A glutamate on a loop of the target offers its negative charge to a nanobody, at a site that also takes in short strands and an acidic helix. The target is TusB, a sulfurtransferase complex subunit from Gammaproteobacteria.

The target sequence is MSSLHTISKSWHQVSWLYELLAFASEGDAVLLLGDAVQCVDSPITLASFVAKCKVQGIAVYVLQSDMQVRGVGEPISGINRIDDTGFVDLVVEHQQQVAW

The starting nanobody is QVQLVESGGGLVQAGGSLRLSCAVSGRTRIIHIVGWFRQAPGKEREFVAGINWRTGKTYVADSAKGRFTISRDNAKNSVYLQMDSLKPEDTALYYCAAGTPYVSSGYSSPEDYDYWGQGTQVTVSS

Structure prediction before any mutation:
């Protein structure tokens, strides 16, 4: 049993992301989409969060189409870029979806 | 901290069949893909088949399509490679490997896999 945690809104405080980790379990995934993709190229913003996810066994993804629309650069190491096919596969891989 | 142990290799006549097993243990919840690779002497490792750990979606290399089938047994945390219609060119050391999404989300290259077994020898005689 695993959950896909989706984040679609712009976020400005890293503390909110750490609260998400308290609800996540090993094998869960986090997907950044919509306006939430805008900081994925910022190591100052996300490197510590990604490192914590890796230790806890939580995968981090970003939707490529939403990055392209917003002109966002290459995501930092540890964030997996996925296309629309990858998005569908990710949804199928997890038993439930939790929107944040 | 994923461990993989292959078994089932051996000597078989051309046209014969063999079933390889891969026992998977440790932090299995972080695995996204399990795959089989093979390496013949003097050649690079090549992808043979893979299976998505959660969904059971399978991937088979063109050289093995129609002859090899990958499957899993969730109760035993094991992955199987059924190899039918074996040819002398299938002779190789066969490796089981596991990939996690922290390195790659792909399946067809050795670089997509973080954990490797020791290999089991398959020899096909003419």
């Amino acid at each position: 049993m695993s959950s896909l945690h989706t984040i679609s809104k712009s976020w400005h405080q890293v503390s909110w992301l750490y609260e998400l980790l308290a609800f996540a379990s090993e094998g869960d995934a986090v997907l950044l989409l919509g306006d939430a993709v805008q900081c994925v190229d910022s190591p100052i913003t996300l490197a510590s969060f990604v490192a914590k996810c890796k230790v806890q066994g939580i995968a981090v993804y970003v939707l490529q189409s939403d990055m392209q629309v917003r002109g966002v650069g290459e995501p930092i190491s540890g964030i997996n870029r996925i296309d629309d096919t990858g998005f569908v596969d990710l949804v199928v891989e997890h038993q439930q979806q939790v929107a944040w | 901290q994923v461990q993989l142990v292959e078994s089932g290799g051996g000597l078989v006549q051309a046209g014969g069949s063999l079933r390889l097993s891969c026992a998977v243990s440790g932090r299995t919840r972080i695995i996204h893909i399990v795959g089989w690779f093979r390496q013949a002497p003097g050649k690079e490792r090549e992808f043979v088949a893979g299976i998505n750990w959660r969904t059971g979606k399978t991937y088979v290399a063109d050289s093995a399509k129609g002859r090899f089938t990958i499957s899993r047994d969730n109760a035993k945390n094991s992955v199987y490679l059924q190899m039918d219609s074996l040819k002398p060119e299938d002779t190789a050391l066969y490796y089981c490997a596991a990939g996690t999404p922290y390195v790659s989300s792909g399946y067809s290259s050795p670089e997509d896999y973080d954990y490797w077994g020791q290999g089991t020898q398959v020899t096909v005689s003419s």

Every structure and every effect on binding here comes from computation, not measurement. Numbering runs sequentially along each chain, with no antibody scheme.

That glutamate is E26, and the binder's CDR1 meets it with R27, R29 and I30. In CDR2, N52, R54 and T55 gather around the target's E93, while CDR3 lays P101 and Y102 near the target's A59. Each mutant is built on the current lead and compared with it, beginning with the starting design.

What happens with H32R+Y102F? The pair is predicted to stabilize the complex and becomes the current lead. Position 32, in CDR1, has no steady contact before or after. At 102, losing the hydroxyl removes hydrogen bonds to the backbone of the target's G57 and I58, but the ring still packs on G57, I58 and A59 and adds K54. Those bonds appear dispensable, though neither replacement can take the credit alone.

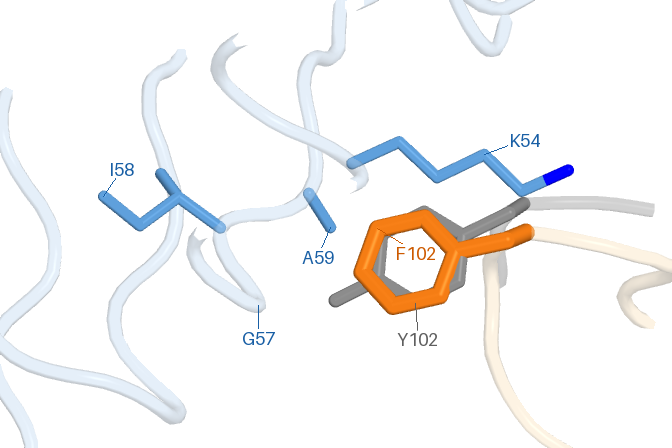
Y102F beside the target's K54, G57, I58 and A59, with the old side chain gray, the new one orange and target residues blue. Only one of the repeated predictions is pictured each time, with dashes for its possible hydrogen bonds; the text goes by what most predictions agree on, which may be fewer bonds.

How does R27V fare in CDR1? Predicted affinity falls sharply, and the mutant has no reliable docked position. The arginine forms a salt bridge with the target's E26 and a hydrogen bond to the backbone of the target's V55. Valine's short, neutral side chain can supply neither, which probably accounts for the loss.

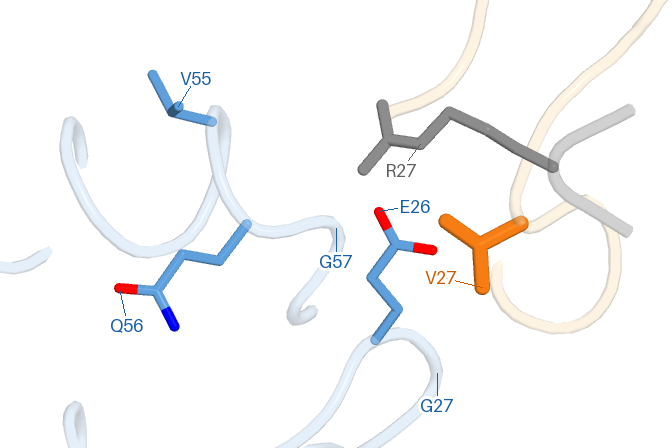
R27V with the target's E26, G27, V55, Q56 and G57.

What about P101F in CDR3? It ranks about level with the current lead and is not kept. Proline packs on the target's A59, whereas phenylalanine lies against Y61 and N80. Elsewhere, the binder's R32 gains a hydrogen bond to the target's H94, and F102 reaches the target's G86. New contacts need not add up to a better prediction.

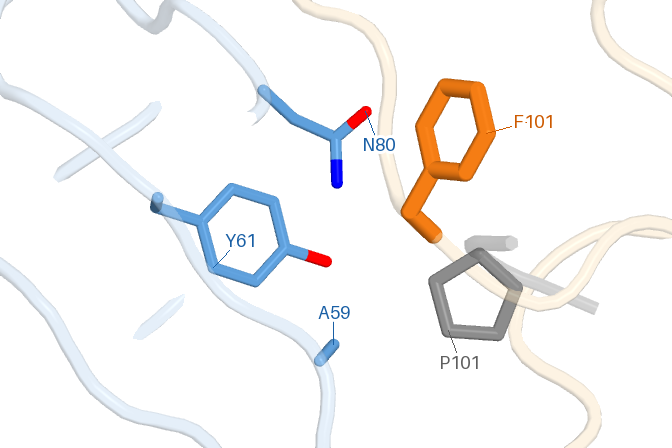
P101F near the target's A59, Y61 and N80.

Where does R54Y+F102L leave us? With a large predicted loss and an uncertain pose. The binder's R54 donates hydrogen bonds to the target's S2 and the backbone of G27, and packs on E93. Tyrosine lacks its charge and its several donors, while leucine at 102 stays hydrophobic but gives up the flat ring. Either change could be responsible.

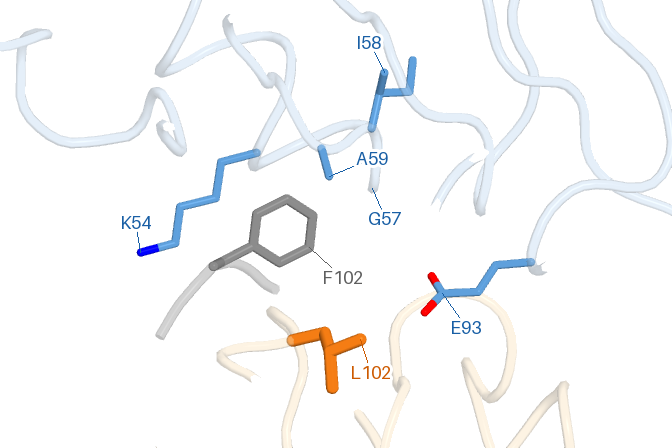
F102L, laid onto the earlier design's pose, with the target's K54, G57, I58, A59 and E93.

What does I30V+R54D do? It is predicted to destabilize the complex severely, and no convincing arrangement emerges. Valine shortens the binder's I30, which rests on the target's E26 and G57. Aspartate at 54 puts a negative charge near the target's E93 and cannot donate arginine's hydrogen bonds. The charge reversal is the likelier culprit, but it is not tested alone.

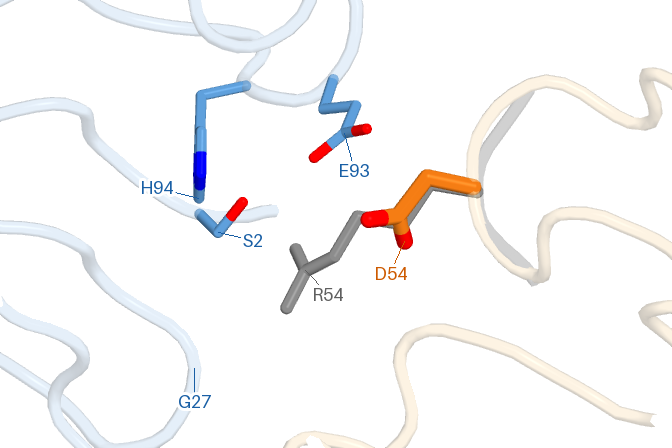
R54D, laid onto the earlier design's pose, with the target's S2, G27, E93 and H94.

How does CDR1 respond to R29L+I30E? The mutant ranks far lower, and its placement is in doubt. Both original residues pack on the target's E26. Together the replacements remove a positive charge and add a negative one beside that carboxylate, so repulsion is a plausible explanation, along with lost packing.

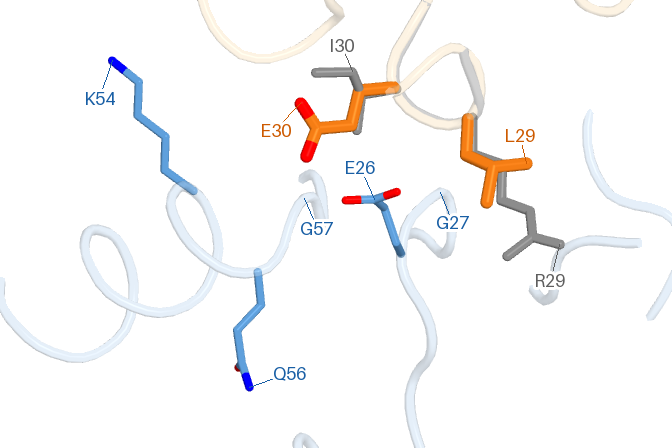
R29L+I30E, laid onto the earlier design's pose, with the target's E26, G27, K54, Q56 and G57.

What comes of R29Y+F102S? It is computed to be highly unfavorable, with no dependable pose. Tyrosine replaces the flexible, positive side chain lying on the target's E26, and serine is too small to cover what F102 covers, from the target's K54 to A59. With separate loops altered, we cannot divide the blame.

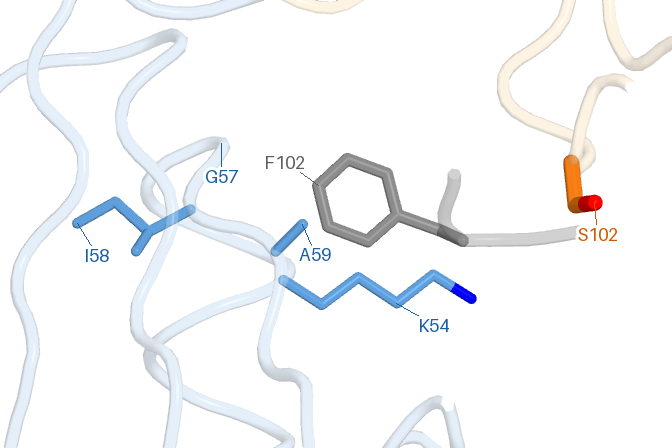
F102S, laid onto the earlier design's pose, with the target's K54, G57, I58 and A59.

And N52V+F102T? Predicted affinity falls steeply, and the docking is unresolved. The amide of the binder's N52 hydrogen-bonds to the target's E93, which a valine side chain cannot do, and threonine offers much less packing surface than phenylalanine. Every mutant so far without a ring at 102 does badly, but each also carries another replacement, so the case for the ring is circumstantial.

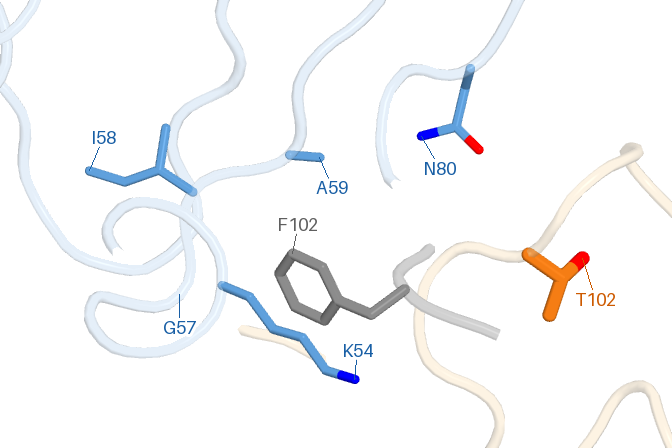
F102T, laid onto the earlier design's pose, with the target's K54, G57, I58, A59 and N80.

What is the effect of I30P+R54H? A heavy predicted loss, without a trustworthy pose. Proline constrains the CDR1 backbone where isoleucine meets the target's E26 and G57. Histidine is shorter than arginine and mostly neutral, so it may fail to reach the target's S2 and G27. Either could unsettle the interface.

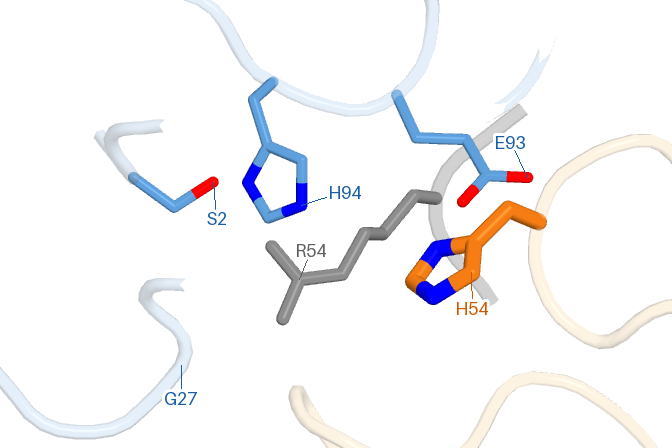
R54H with the target's S2, G27, E93 and H94.

What does I30Y do by itself? It ranks far below the current lead and cannot be placed with confidence. Here the effect belongs to position 30 alone. Isoleucine fits against the target's E26 and G57, and the longer, flat tyrosine presumably suits that space poorly. The earlier replacements at 30 may therefore have contributed to their mutants' losses too.

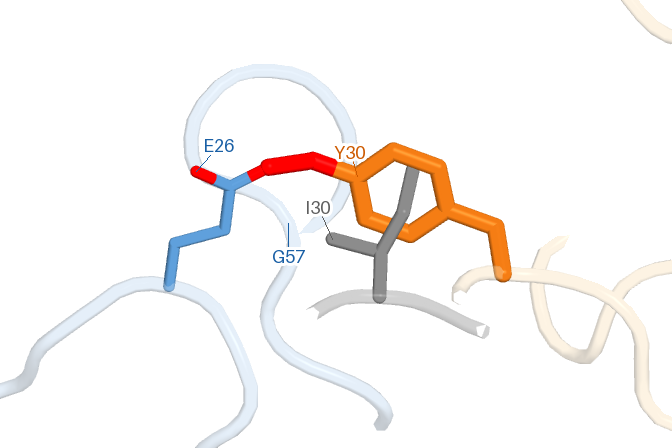
I30Y beside the target's E26 and G57.

How about T55I in CDR2? It brings a large predicted gain and becomes the current lead. Threonine packs on V92 and E93 in the target's helix, and isoleucine keeps both while reaching D89. The binder's R32 and R54 also gain hydrogen bonds to the target's H94, and its K57 forms a salt bridge with D89. The benefit could come from the extra nonpolar surface or from the way these neighbors settle.

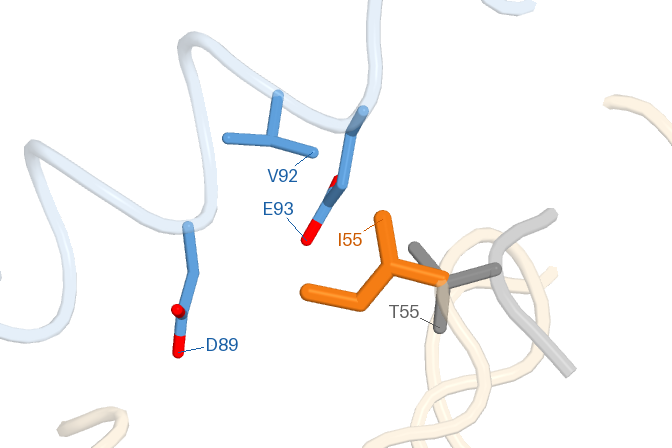
T55I against the target's D89, V92 and E93.

What follows from I55S at the same position? Predicted affinity is essentially unchanged, and isoleucine stays. Serine only grazes the target's V92, while the binder's N52 adds packing on E93. Since so small a residue does about as well, isoleucine's packing is unlikely to be the whole reason for the preceding gain. The contacts do not explain why threonine does worse than both.

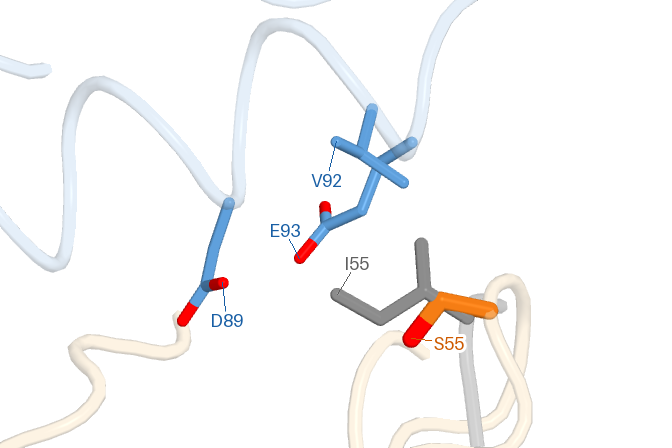
I55S near the target's D89, V92 and E93.

What does R29Y do on its own? It is predicted to destabilize the complex strongly, leaving the pose uncertain. The arginine is seen only packing on the target's E26, yet a bulky aromatic is no substitute. Its flexibility, or its charge near the glutamate, may matter more than that modest contact suggests.

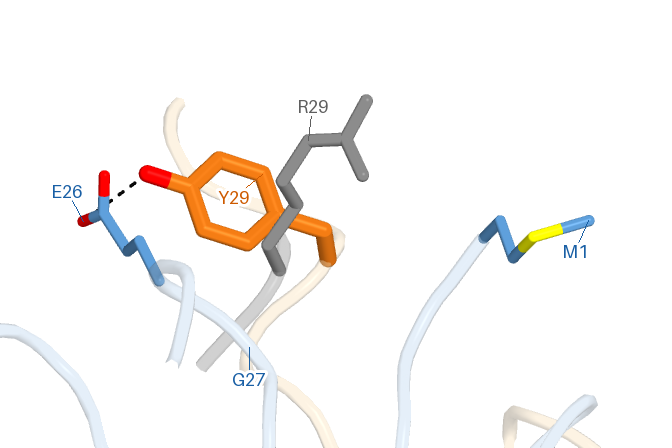
R29Y with the target's M1, E26 and G27.

How does P101G turn out? It is computed to be favorable and takes over as the current lead. Proline and glycine alike hardly contact the target's Y61 and N80, so the differences lie elsewhere. The binder's F102 gains packing on the target's I82 and L90, and R27 regains its hydrogen bond to the target's V55 backbone, although R32 loses one to Y61. Glycine may free CDR3 to seat the neighboring ring on those hydrophobic residues.

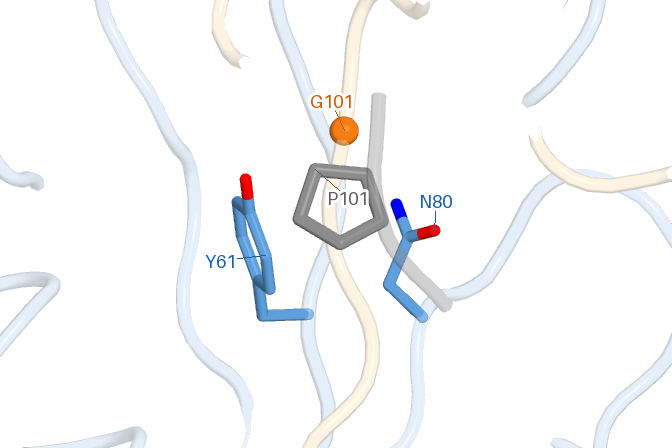
P101G near the target's Y61 and N80, with the old binder laid onto the new pose.

What about Y59W in CDR2? This mutant ranks lower. Tyrosine brushes the target's D89, and tryptophan makes no steady contact. The binder's R32 gains a hydrogen bond and packing with the target's Y61, but S104 in CDR3 loses its backbone hydrogen bond with the target's R81 and its packing on I82. The cost seems indirect, perhaps a shift in how the binder sits.

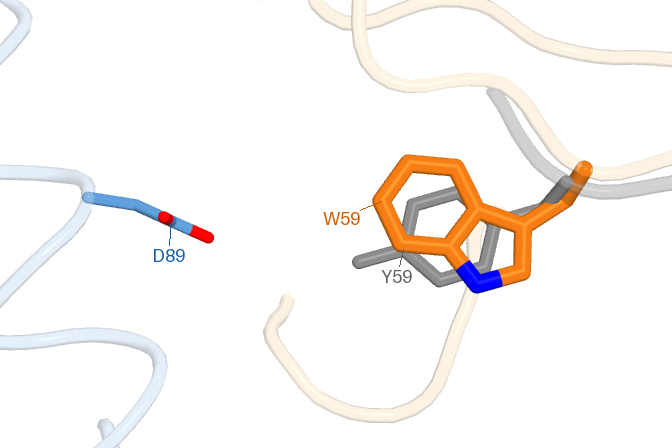
Y59W beside the target's D89.

How does N52S+S104Y compare? Predicted affinity falls a long way. Serine at 52 scarcely reaches the target's E93, and asparagine's hydrogen bond is gone. The binder's S104 pairs backbone to backbone with the target's R81 and hydrogen-bonds to both backbone and side chain of D83, whereas tyrosine keeps only the packing on I82 and D83. F102 also comes off the target's I82 and L90. The lost hydrogen bonds probably matter, though the two replacements cannot be separated.

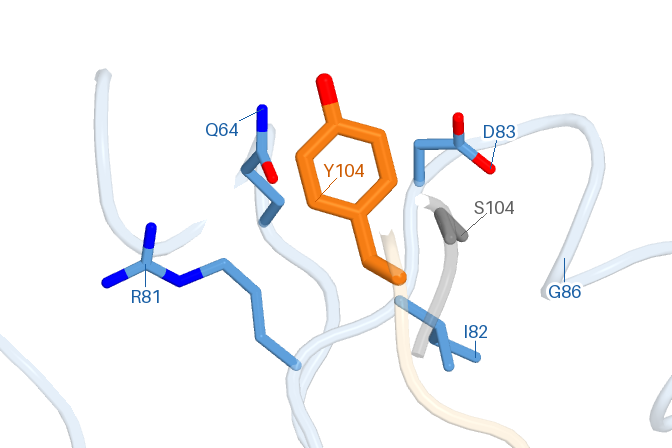
S104Y with the target's Q64, R81, I82, D83 and G86.

What happens with G101S? It is computed to be unfavorable. Serine packs on the target's Y61 and hydrogen-bonds to N80, more than glycine does locally. But the binder's R27 loses its bond to the target's V55, F102 loses packing on E93, and S104 loses its backbone pairing with R81. As with phenylalanine here, side-chain contacts bring no benefit, which suggests that backbone freedom counts for more at 101.

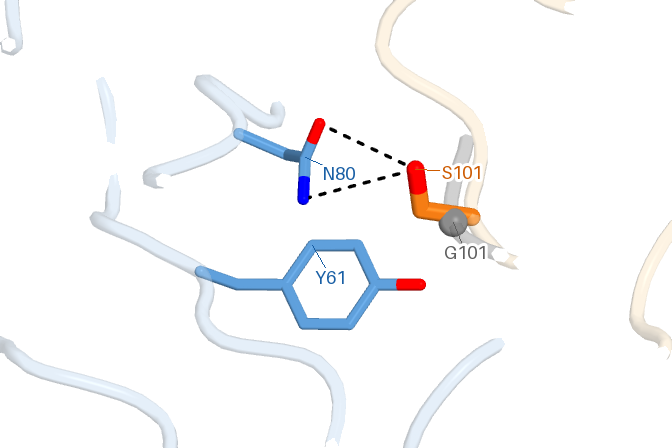
G101S near the target's Y61 and N80.

What is the result of R27E? A large predicted loss, with no credible pose. Glutamate sets a negative charge against the target's E26, in place of a salt bridge, and cannot donate the hydrogen bond to the target's V55 backbone. Since neutral valine also fares very badly, the absence of arginine may be enough, even without repulsion.

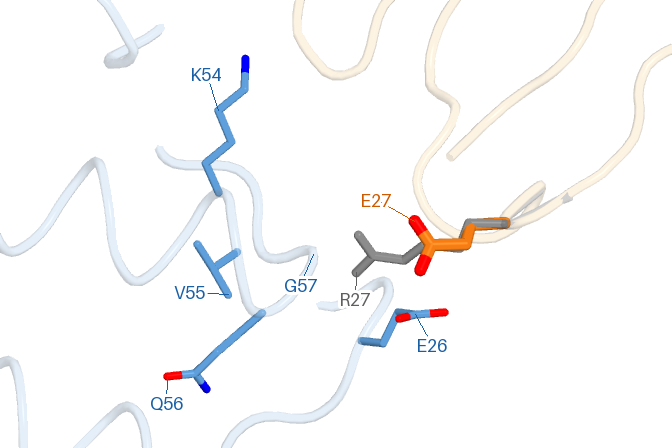
R27E, laid onto the earlier design's pose, with the target's E26, K54, V55, Q56 and G57.

What does R29Y do now that the current lead carries G101? It again ranks far lower. This time a pose is retained, and tyrosine packs on the target's E26, but arginine's hydrogen bond to the E26 backbone is gone. Across these backgrounds, the ring appears unable to replace a long, positive hydrogen-bond donor.

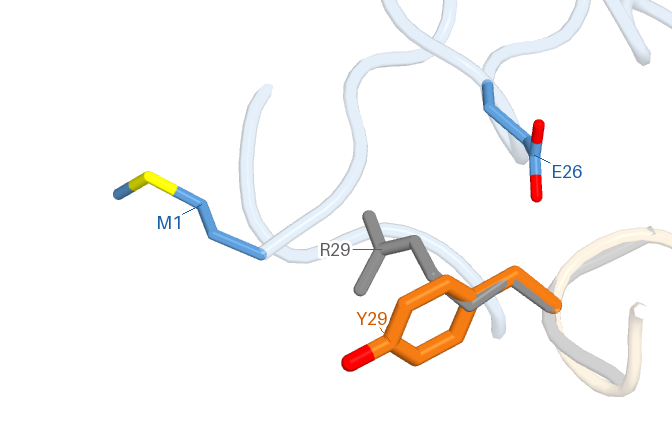
R29Y beside the target's M1 and E26.

The best design overall carries H32R+T55I+P101G+Y102F. It ranks far higher than the start, and its interface is predicted with confidence.

Its sequence is QVQLVESGGGLVQAGGSLRLSCAVSGRTRIIRIVGWFRQAPGKEREFVAGINWRIGKTYVADSAKGRFTISRDNAKNSVYLQMDSLKPEDTALYYCAAGTGFVSSGYSSPEDYDYWGQGTQVTVSS

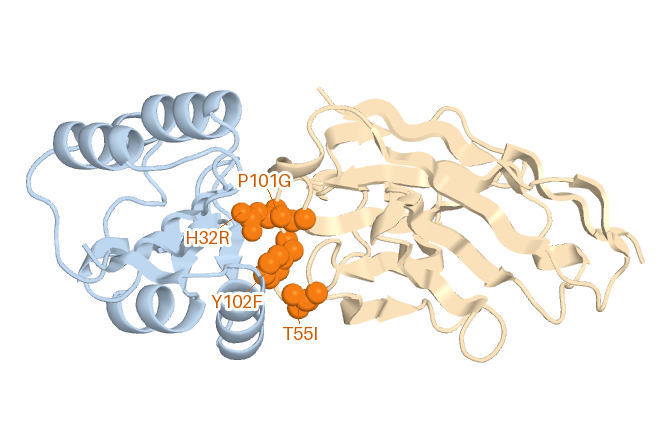
The whole final complex, with the target pale blue, the binder pale orange and side chains that differ from the start as orange spheres.

So what does TusB want from a binder? The predictions favor positive hydrogen-bond donors facing its acidic patches. Around the target's E26, that means arginines at binder positions 27 and 29, with a compact hydrophobic isoleucine at 30. Single replacements give the clearest evidence for these positions. Around the target's E93 and H94, the modelled interface uses asparagine at 52 and arginines at 32 and 54, though none is tested alone. R32 ends up forming a salt bridge with E93 and bonding to the backbone of the target's G27 and D28. The binder's K57 and D114 add salt bridges to the target's D89 and K54, respectively.

In CDR3, the predictions favor a flexible glycine at 101 and, less directly, an aromatic ring at 102, which finally rests on the target's Y61, I82, G86, D89, L90 and E93. A small, polar serine at 104 suits the target's R81 and D83. Binder position 55 does well with either isoleucine or serine. The changes they argue against are acidic residues facing the target's E26 or E93, loss of the arginines, tyrosine at 29 or 30, tryptophan at binder position 59, and any local contact gained at the expense of the hydrogen bonds around it.